# Nanobody variants against ribosomal protein uS15

The target is small ribosomal subunit protein uS15 from Syntrophobacter fumaroxidans: MVMTPEKKKEIIEGFKVHSADTGSPEVQIALLSERISYLTEHFKMHKKDHHSRRGLLKLVGQRRQLLNYLKKKNAERYNNVIERLGLRR

The starting binder is a nanobody: DVQLVESGGGLVQAGGSLRLSCAASGFIFVVQPMHWGRQAPGKGREWVSGISGLFGLIYYADSVKGRFTISRDNAKNTLYLQMNNLKPEDTALYYCARRLYLDDGEYYWGQGTQVTVSS

Predicted structure:
């Protein structure tokens, strides 16, 4: 599974963060969230793929670390990304 | 508030085609994985197809593979289901859906659009 430049541009445009920085915590969280959502549905449909479960747990941990960082740095930005992406607090 | 509004259902002869649409609002569509489900008379709701938001990865139930095509238009916040070579067993109320939260929770379903396939 490989993200194309076109898909990356769609994320940035649709998310419409206040920064032109494509490496911002918000963009990174959005990209991680897409991969997490994909793998979550994959496991529900393909219960035999045990190798991908470890990958899912790593991504969830990485997203949590970025969310915690953003929450400490700027609570308003944290709340915004949670609301825009529909994440559970 | 999240709204999902399905359209495009109707009556069609077996072997025919229909294209369903789902207009979405109240959330950031481009990041949200989207799904179609259906419920035949007297049966439970069954998952039909899904498409991820950002990577565009597509999944189908075995019963519809090769006949149905899911797609999305992120500029229009619209999800589509092209249904070809329809069979009487495809008769159902078809629903557009998303997860209540991005990657967990129950599905949030629209009100549905009826598809009836005559033999």
């Amino acid at each position: 599974m490989v993200m194309t430049p076109e898909k990356k541009k769609e994320i940035i445009e649709g998310f419409k963060v206040h920064s032109a920085d494509t490496g911002s915590p918000e963009v990174q969280i959005a990209l991680l969230s897409e991969r997490i959502s994909y793998l979550t549905e994959h496991f529900k449909m393909h219960k035999k793929d045990h190798h991908s479960r470890r990958g899912l747990l790593k991504l969830v941990g990485q997203r949590r670390q970025l969310l915690n960082y953003l929450k400490k740095k700027n609570a308003e930005r944290y709340n915004n990304v949670i609301e825009r992406l529909g994440l559970r607090r | 508030d999240v709204q999902l509004v399905e359209s495009g259902g109707g009556l069609v002869q077996a072997g025919g085609s229909l294209r369903l649409s789902c207009a979405a609002s109240g959330f950031i569509f481009v990041v949200q994985p989207m799904h179609w489900g259906r419920q035949a008379p007297g049966k439970g709701r069954e998952w039909v197809s899904g498409i991820s938001g950002l990577f565009g990865l597509i999944y189908y139930a075995d019963s519809v593979k090769g006949r149905f095509t899911i797609s999305r238009d992120n500029a229009k916040n619209t999800l589509y289901l092209q249904m070809n070579n329809l069979k009487p067993e495809d008769t159902a109320l078809y629903y557009c859906a998303r997860r209540l939260y991005l990657d967990d929770g129950e599905y949030y379903w629209g009100q549905g659009t009826q598809v009836t396939v005559s033999s």

The site spans the target's N-terminal region, helical residues from A30 to M45, R63, and the C-terminal stretch from R84 to R88. Numbering runs sequentially along each chain, without an antibody scheme. All structures and binding outcomes here are computed, not measured.

Each design makes one replacement in the baseline, the best binder so far. CDR1, CDR2 and CDR3 are the binder's variable loops.

## CDR3 and CDR1

The starting binder has no reliable pose, so the contacts of its CDR3 residue D103 are unknown. Does D103Q outperform the baseline?

Prediction: No, it underperforms. The variant cannot be placed reliably either, so contacts offer no explanation.

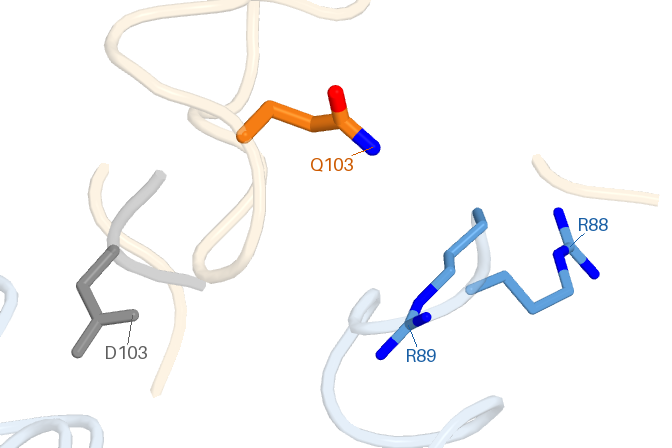
D103Q overlaid near target R88 and R89, with the old side chain gray, the new one orange and target residues blue. Dashes in these pictures mark polar contacts in a single prediction; the text follows the consensus of the predictions, so the two can differ.

Neighboring binder residue D104 also has no assignable contacts. Is D104Y affinity-enhancing, affinity-reducing or neutral?

Prediction: Affinity-reducing. The pose stays uncertain, leaving the cause open.

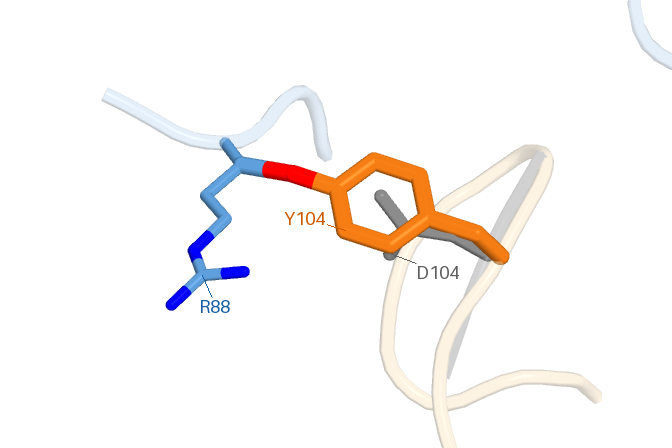
D104Y beside target R88.

In CDR1, the partners of V31 are likewise unknown. Is the binder worse after V31F?

Prediction: No, it binds better, and V31F joins the baseline. A credible pose appears, with F31 against target F15, R84 and L85. The larger ring probably fills a hydrophobic patch that valine cannot span.

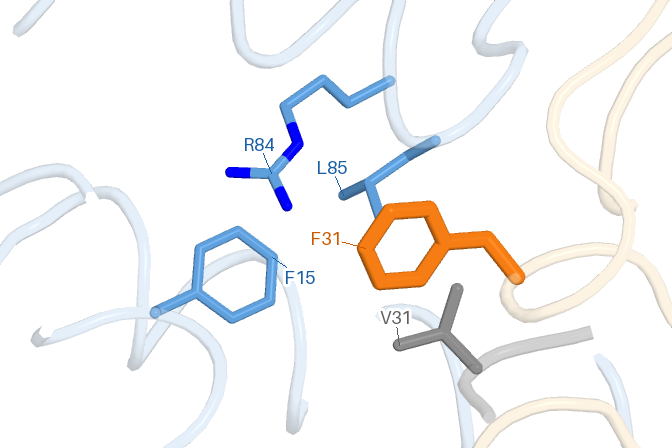
V31F with target F15, R84 and L85.

In this baseline, binder D103 rests against target I36 and S37 and forms a salt bridge with R63. Does D103T bind better?

Prediction: No, it falls far behind and has no dependable pose. Neutral threonine cannot keep the salt bridge, a likely cause.

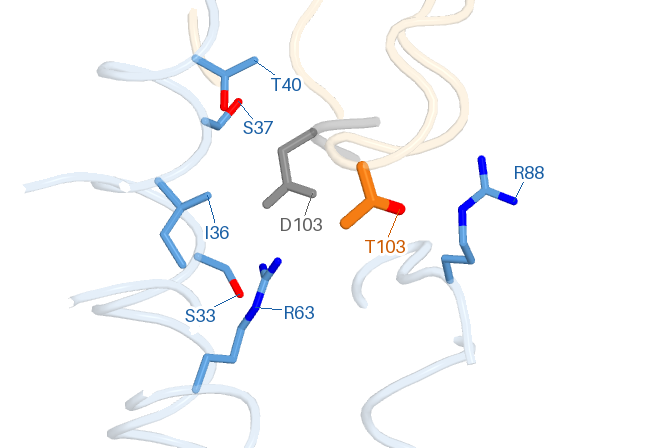
D103T on the baseline pose, near target I36, S37 and R63.

Y107 in CDR3 only grazes target E41. Does Y107R raise affinity, lower it or leave it unchanged?

Prediction: It lowers affinity sharply, and the pose becomes uncertain. Arginine near glutamate looks attractive, and the slight original contact does not explain the loss.

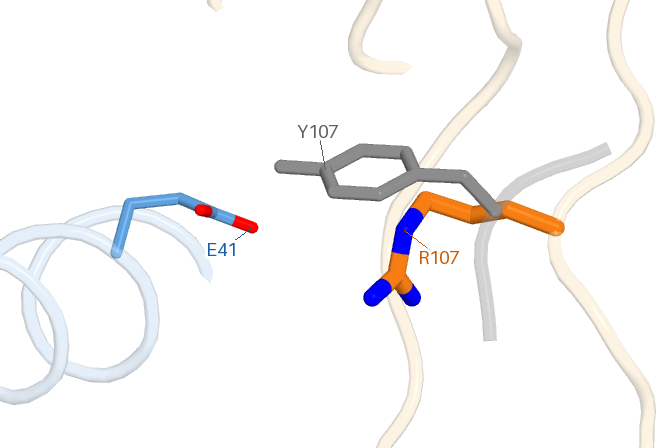
Y107R on the baseline pose, near target E41.

D103S puts a small hydroxyl side chain where the binder's aspartate meets target I36, S37 and R63. Is this a worse binder?

Prediction: Yes, far worse, with no reliable placement. Serine is unbranched yet fares like threonine, suggesting that lost charge matters more than branching.

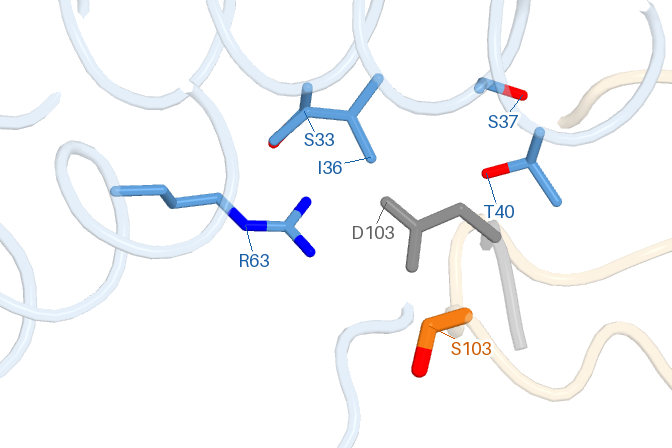
D103S on the baseline pose, near target I36, S37 and R63.

## CDR2 and CDR3 across the site

F55 in CDR2 lies against target M1, M3, K7, I11 and E34, and its backbone hydrogen-bonds to E34. Does F55D outperform the baseline?

Prediction: No, it underperforms by a wide margin and lacks a clear pose. Aspartate probably sacrifices nonpolar packing while bringing a like charge near target E34.

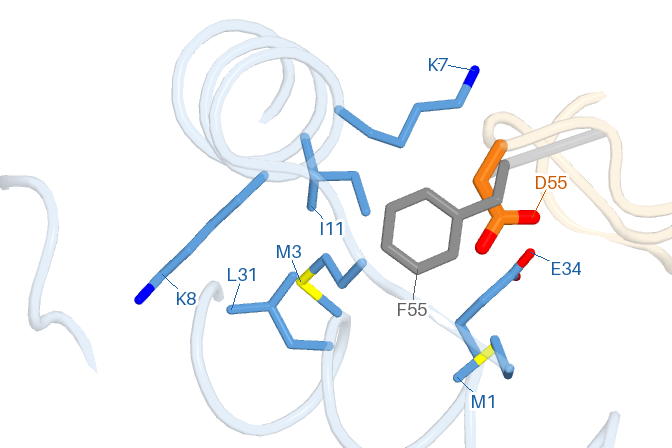
F55D on the baseline pose, among target M1, M3, K7, I11 and E34.

Y101 in CDR3 leans on target R88. Is Y101R affinity-enhancing, affinity-reducing or neutral?

Prediction: Strongly affinity-reducing, with no trustworthy pose. An aromatic ring can lie favorably along arginine, whereas a second arginine may repel it.

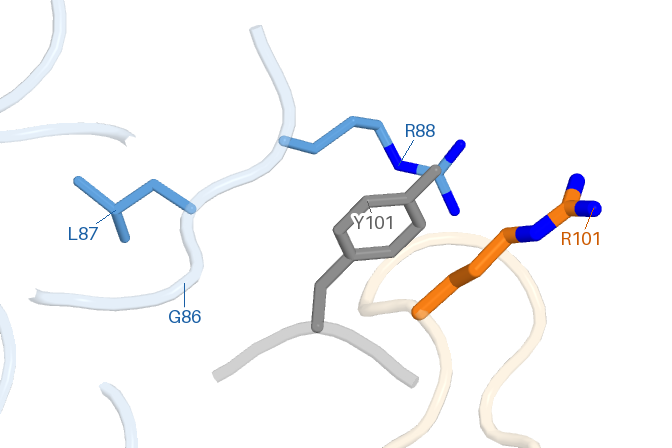
Y101R on the baseline pose, near target G86, L87 and R88.

S52 in CDR2 hydrogen-bonds to target E34. Is the binder worse after S52E?

Prediction: Yes, much worse, and its placement is unresolved. The likely problem is exchanging a small hydrogen-bond donor for a longer acid facing another acid.

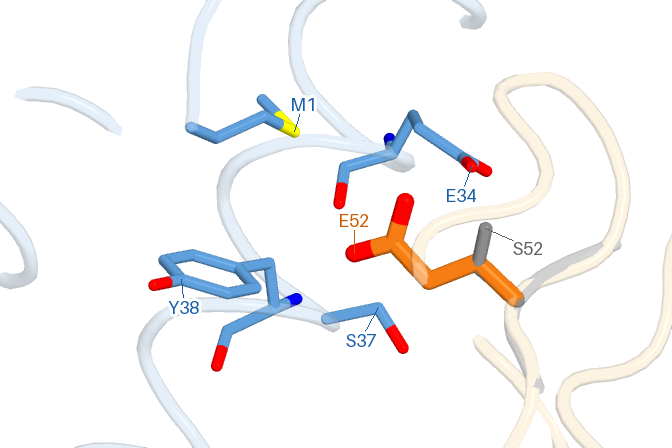
S52E on the baseline pose, near target E34, S37 and Y38.

Y107Q puts a neutral amide where the binder's tyrosine brushes target E41. Does it improve on the baseline?

Prediction: No, it ranks far lower, without a reliable pose. Since arginine also fares poorly, tyrosine may support the loop's shape, though the target contacts cannot show this.

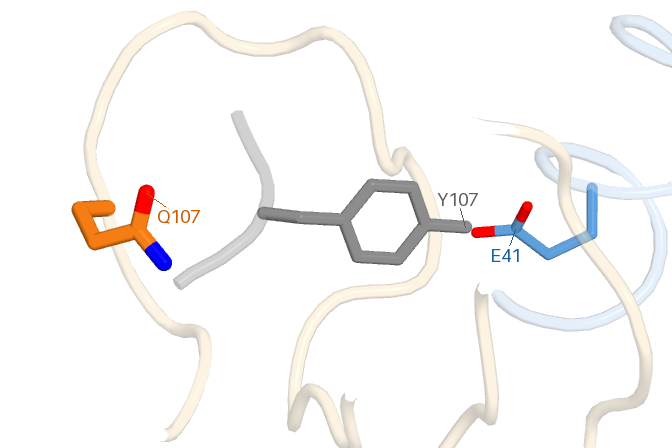
Y107Q on the baseline pose, near target E41.

G53 in CDR2 makes only faint contact with target E34. Does G53I strengthen binding, weaken it or make no difference?

Prediction: It weakens binding greatly, and the pose is doubtful. Isoleucine may crowd the loop or disfavor a backbone turn that glycine allows.

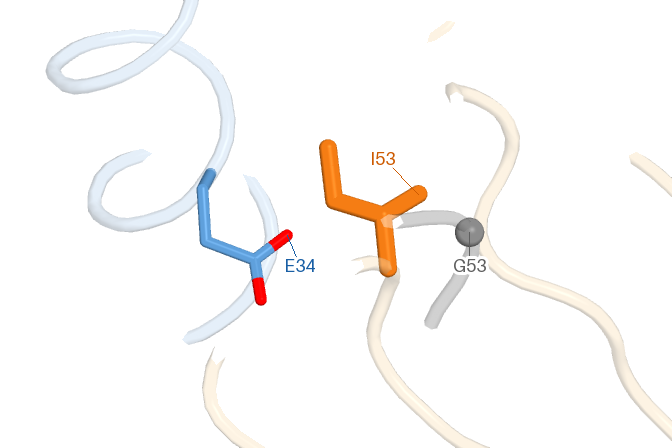
G53I beside target E34.

F55G removes the binder ring that contacts target M1, M3, K7, I11 and E34. Does this design bind worse than the baseline?

Prediction: Yes, and it has no convincing pose, though the drop is smaller than with F55D. Lost packing plausibly hurts both, with aspartate's charge adding a penalty.

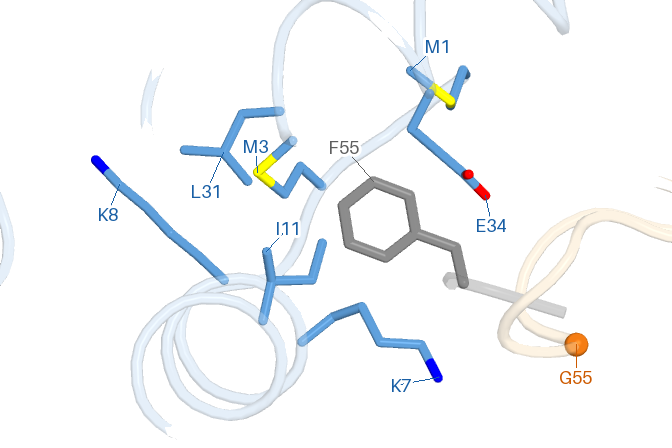
F55G on the baseline pose, among target M1, M3, K7, I11 and E34.

D103E lengthens the binder acid that pairs with target R63 beside I36 and S37. Does it outperform the baseline?

Prediction: No, it does far worse and cannot be placed with confidence. Charge alone seems insufficient, so aspartate's shorter reach probably matters too.

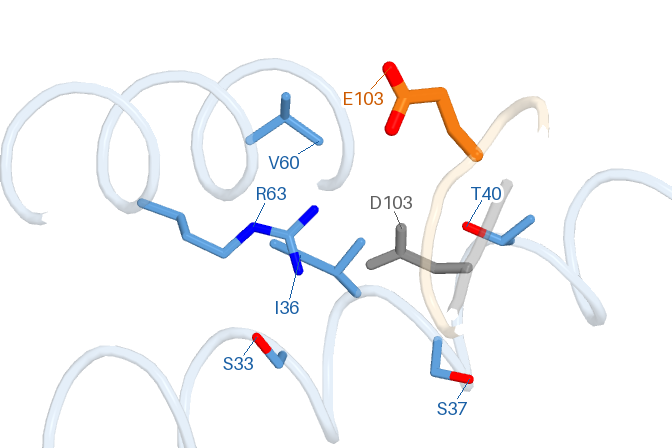
D103E on the baseline pose, near target I36, S37 and R63.

G105 in CDR3 sits just within reach of target R88. Is G105D affinity-enhancing, affinity-reducing or neutral?

Prediction: Affinity-enhancing, and G105D is carried forward with V31F. D105 forms a salt bridge with target K44. Elsewhere, binder V30, F31 and F55 gain packing against target E10, I11 and L31, respectively. The new charge pair may help seat the whole binder more closely.

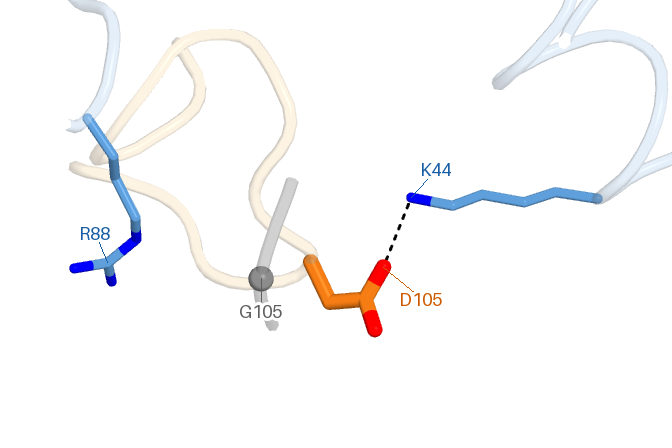
G105D with target K44 and R88.

Binder D104 forms a salt bridge with target R88 in this baseline. Is the binder worse after D104W?

Prediction: Yes, far worse, with no settled pose. Losing the charge pair is the likely cause, consistent with the earlier result for D104Y.

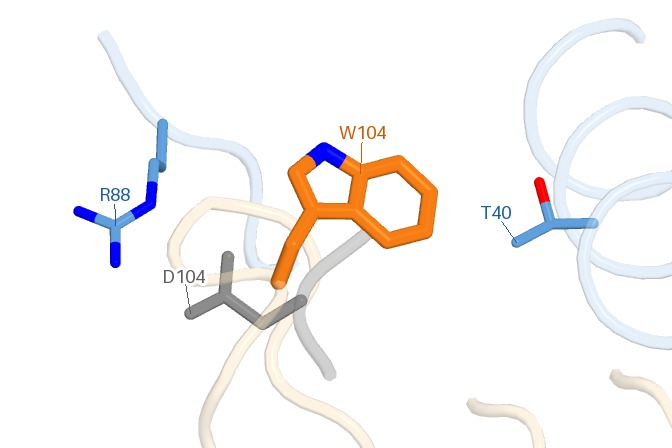
D104W on the baseline pose, near target T40 and R88.

## CDR1 against the target helices

Binder F31 now touches target I11, G14, F15, R84 and L85. Does F31I outperform the baseline?

Prediction: No, it falls far short, and the pose becomes unreliable. Both isoleucine and valine trail phenylalanine, suggesting that this patch needs a broad ring as well as hydrophobicity.

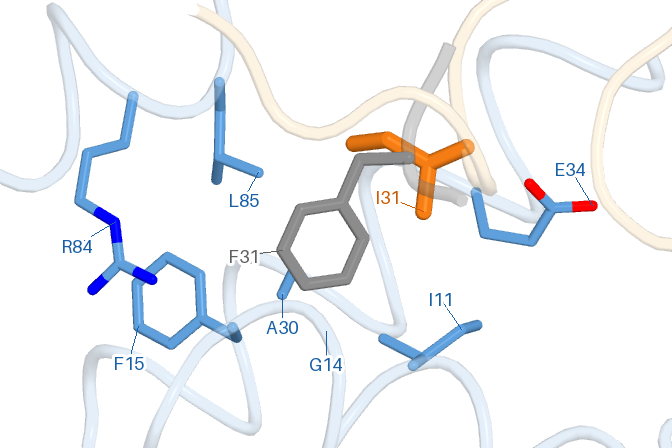
F31I among target I11, G14, F15, R84 and L85.

Binder I28 rests against target R84. Does I28V raise affinity, lower it or leave it unchanged?

Prediction: It raises affinity, and I28V enters the baseline. V28 keeps target R84 and adds G14, while binder L54 gains packing against target K7. The smaller side chain may let the loop settle closer.

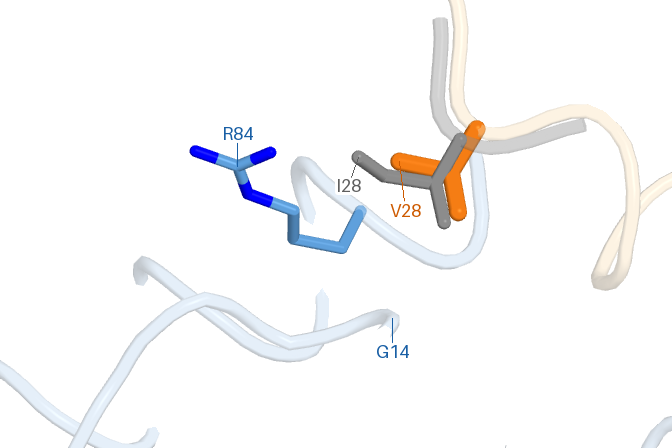
I28V with target G14 and R84.

Binder H35 lies against target E41. Is the binder worse after H35K?

Prediction: Yes, it binds worse. K35 forms a salt bridge with target E41, but binder W47 loses its packing with target M45, as does binder Y59 with target Y38. Those losses apparently outweigh the new charge pair.

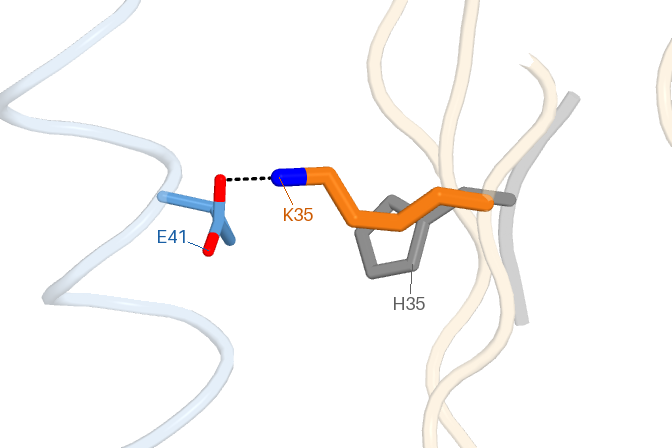
H35K beside target E41.

## The whole interface

The best design combines I28V, V31F and G105D: DVQLVESGGGLVQAGGSLRLSCAASGFVFVFQPMHWGRQAPGKGREWVSGISGLFGLIYYADSVKGRFTISRDNAKNTLYLQMNNLKPEDTALYYCARRLYLDDDEYYWGQGTQVTVSS

It is predicted to bind far better than the starting nanobody, with moderate confidence in the modelled interface.

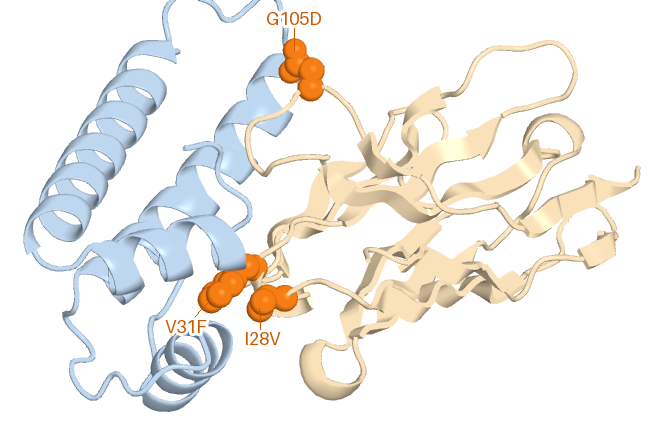
The final complex, with the target pale blue, the binder pale orange and the side chains from I28V, V31F and G105D as orange spheres.

The predictions favor aromatic packing at binder positions 31 and 55. F31 covers the patch around target I11, F15 and L85, while F55 meets target M1, M3, K7 and L31. A compact valine suits binder position 28. Small S52 and G53 suit the CDR2 turn, which hydrogen-bonds to target E34 through the serine and the backbone.

In CDR3, they favor aspartates at 103, 104 and 105, paired with target R63, R88 and K44, respectively. They also favor keeping binder Y101 against target R88, H35 against target E41, and Y107, whose role remains unexplained.

The computed results argue against removing these rings, placing acids or extra bulk near target E34, neutralizing binder D103 or D104, lengthening D103, and gaining a salt bridge at the expense of packing elsewhere.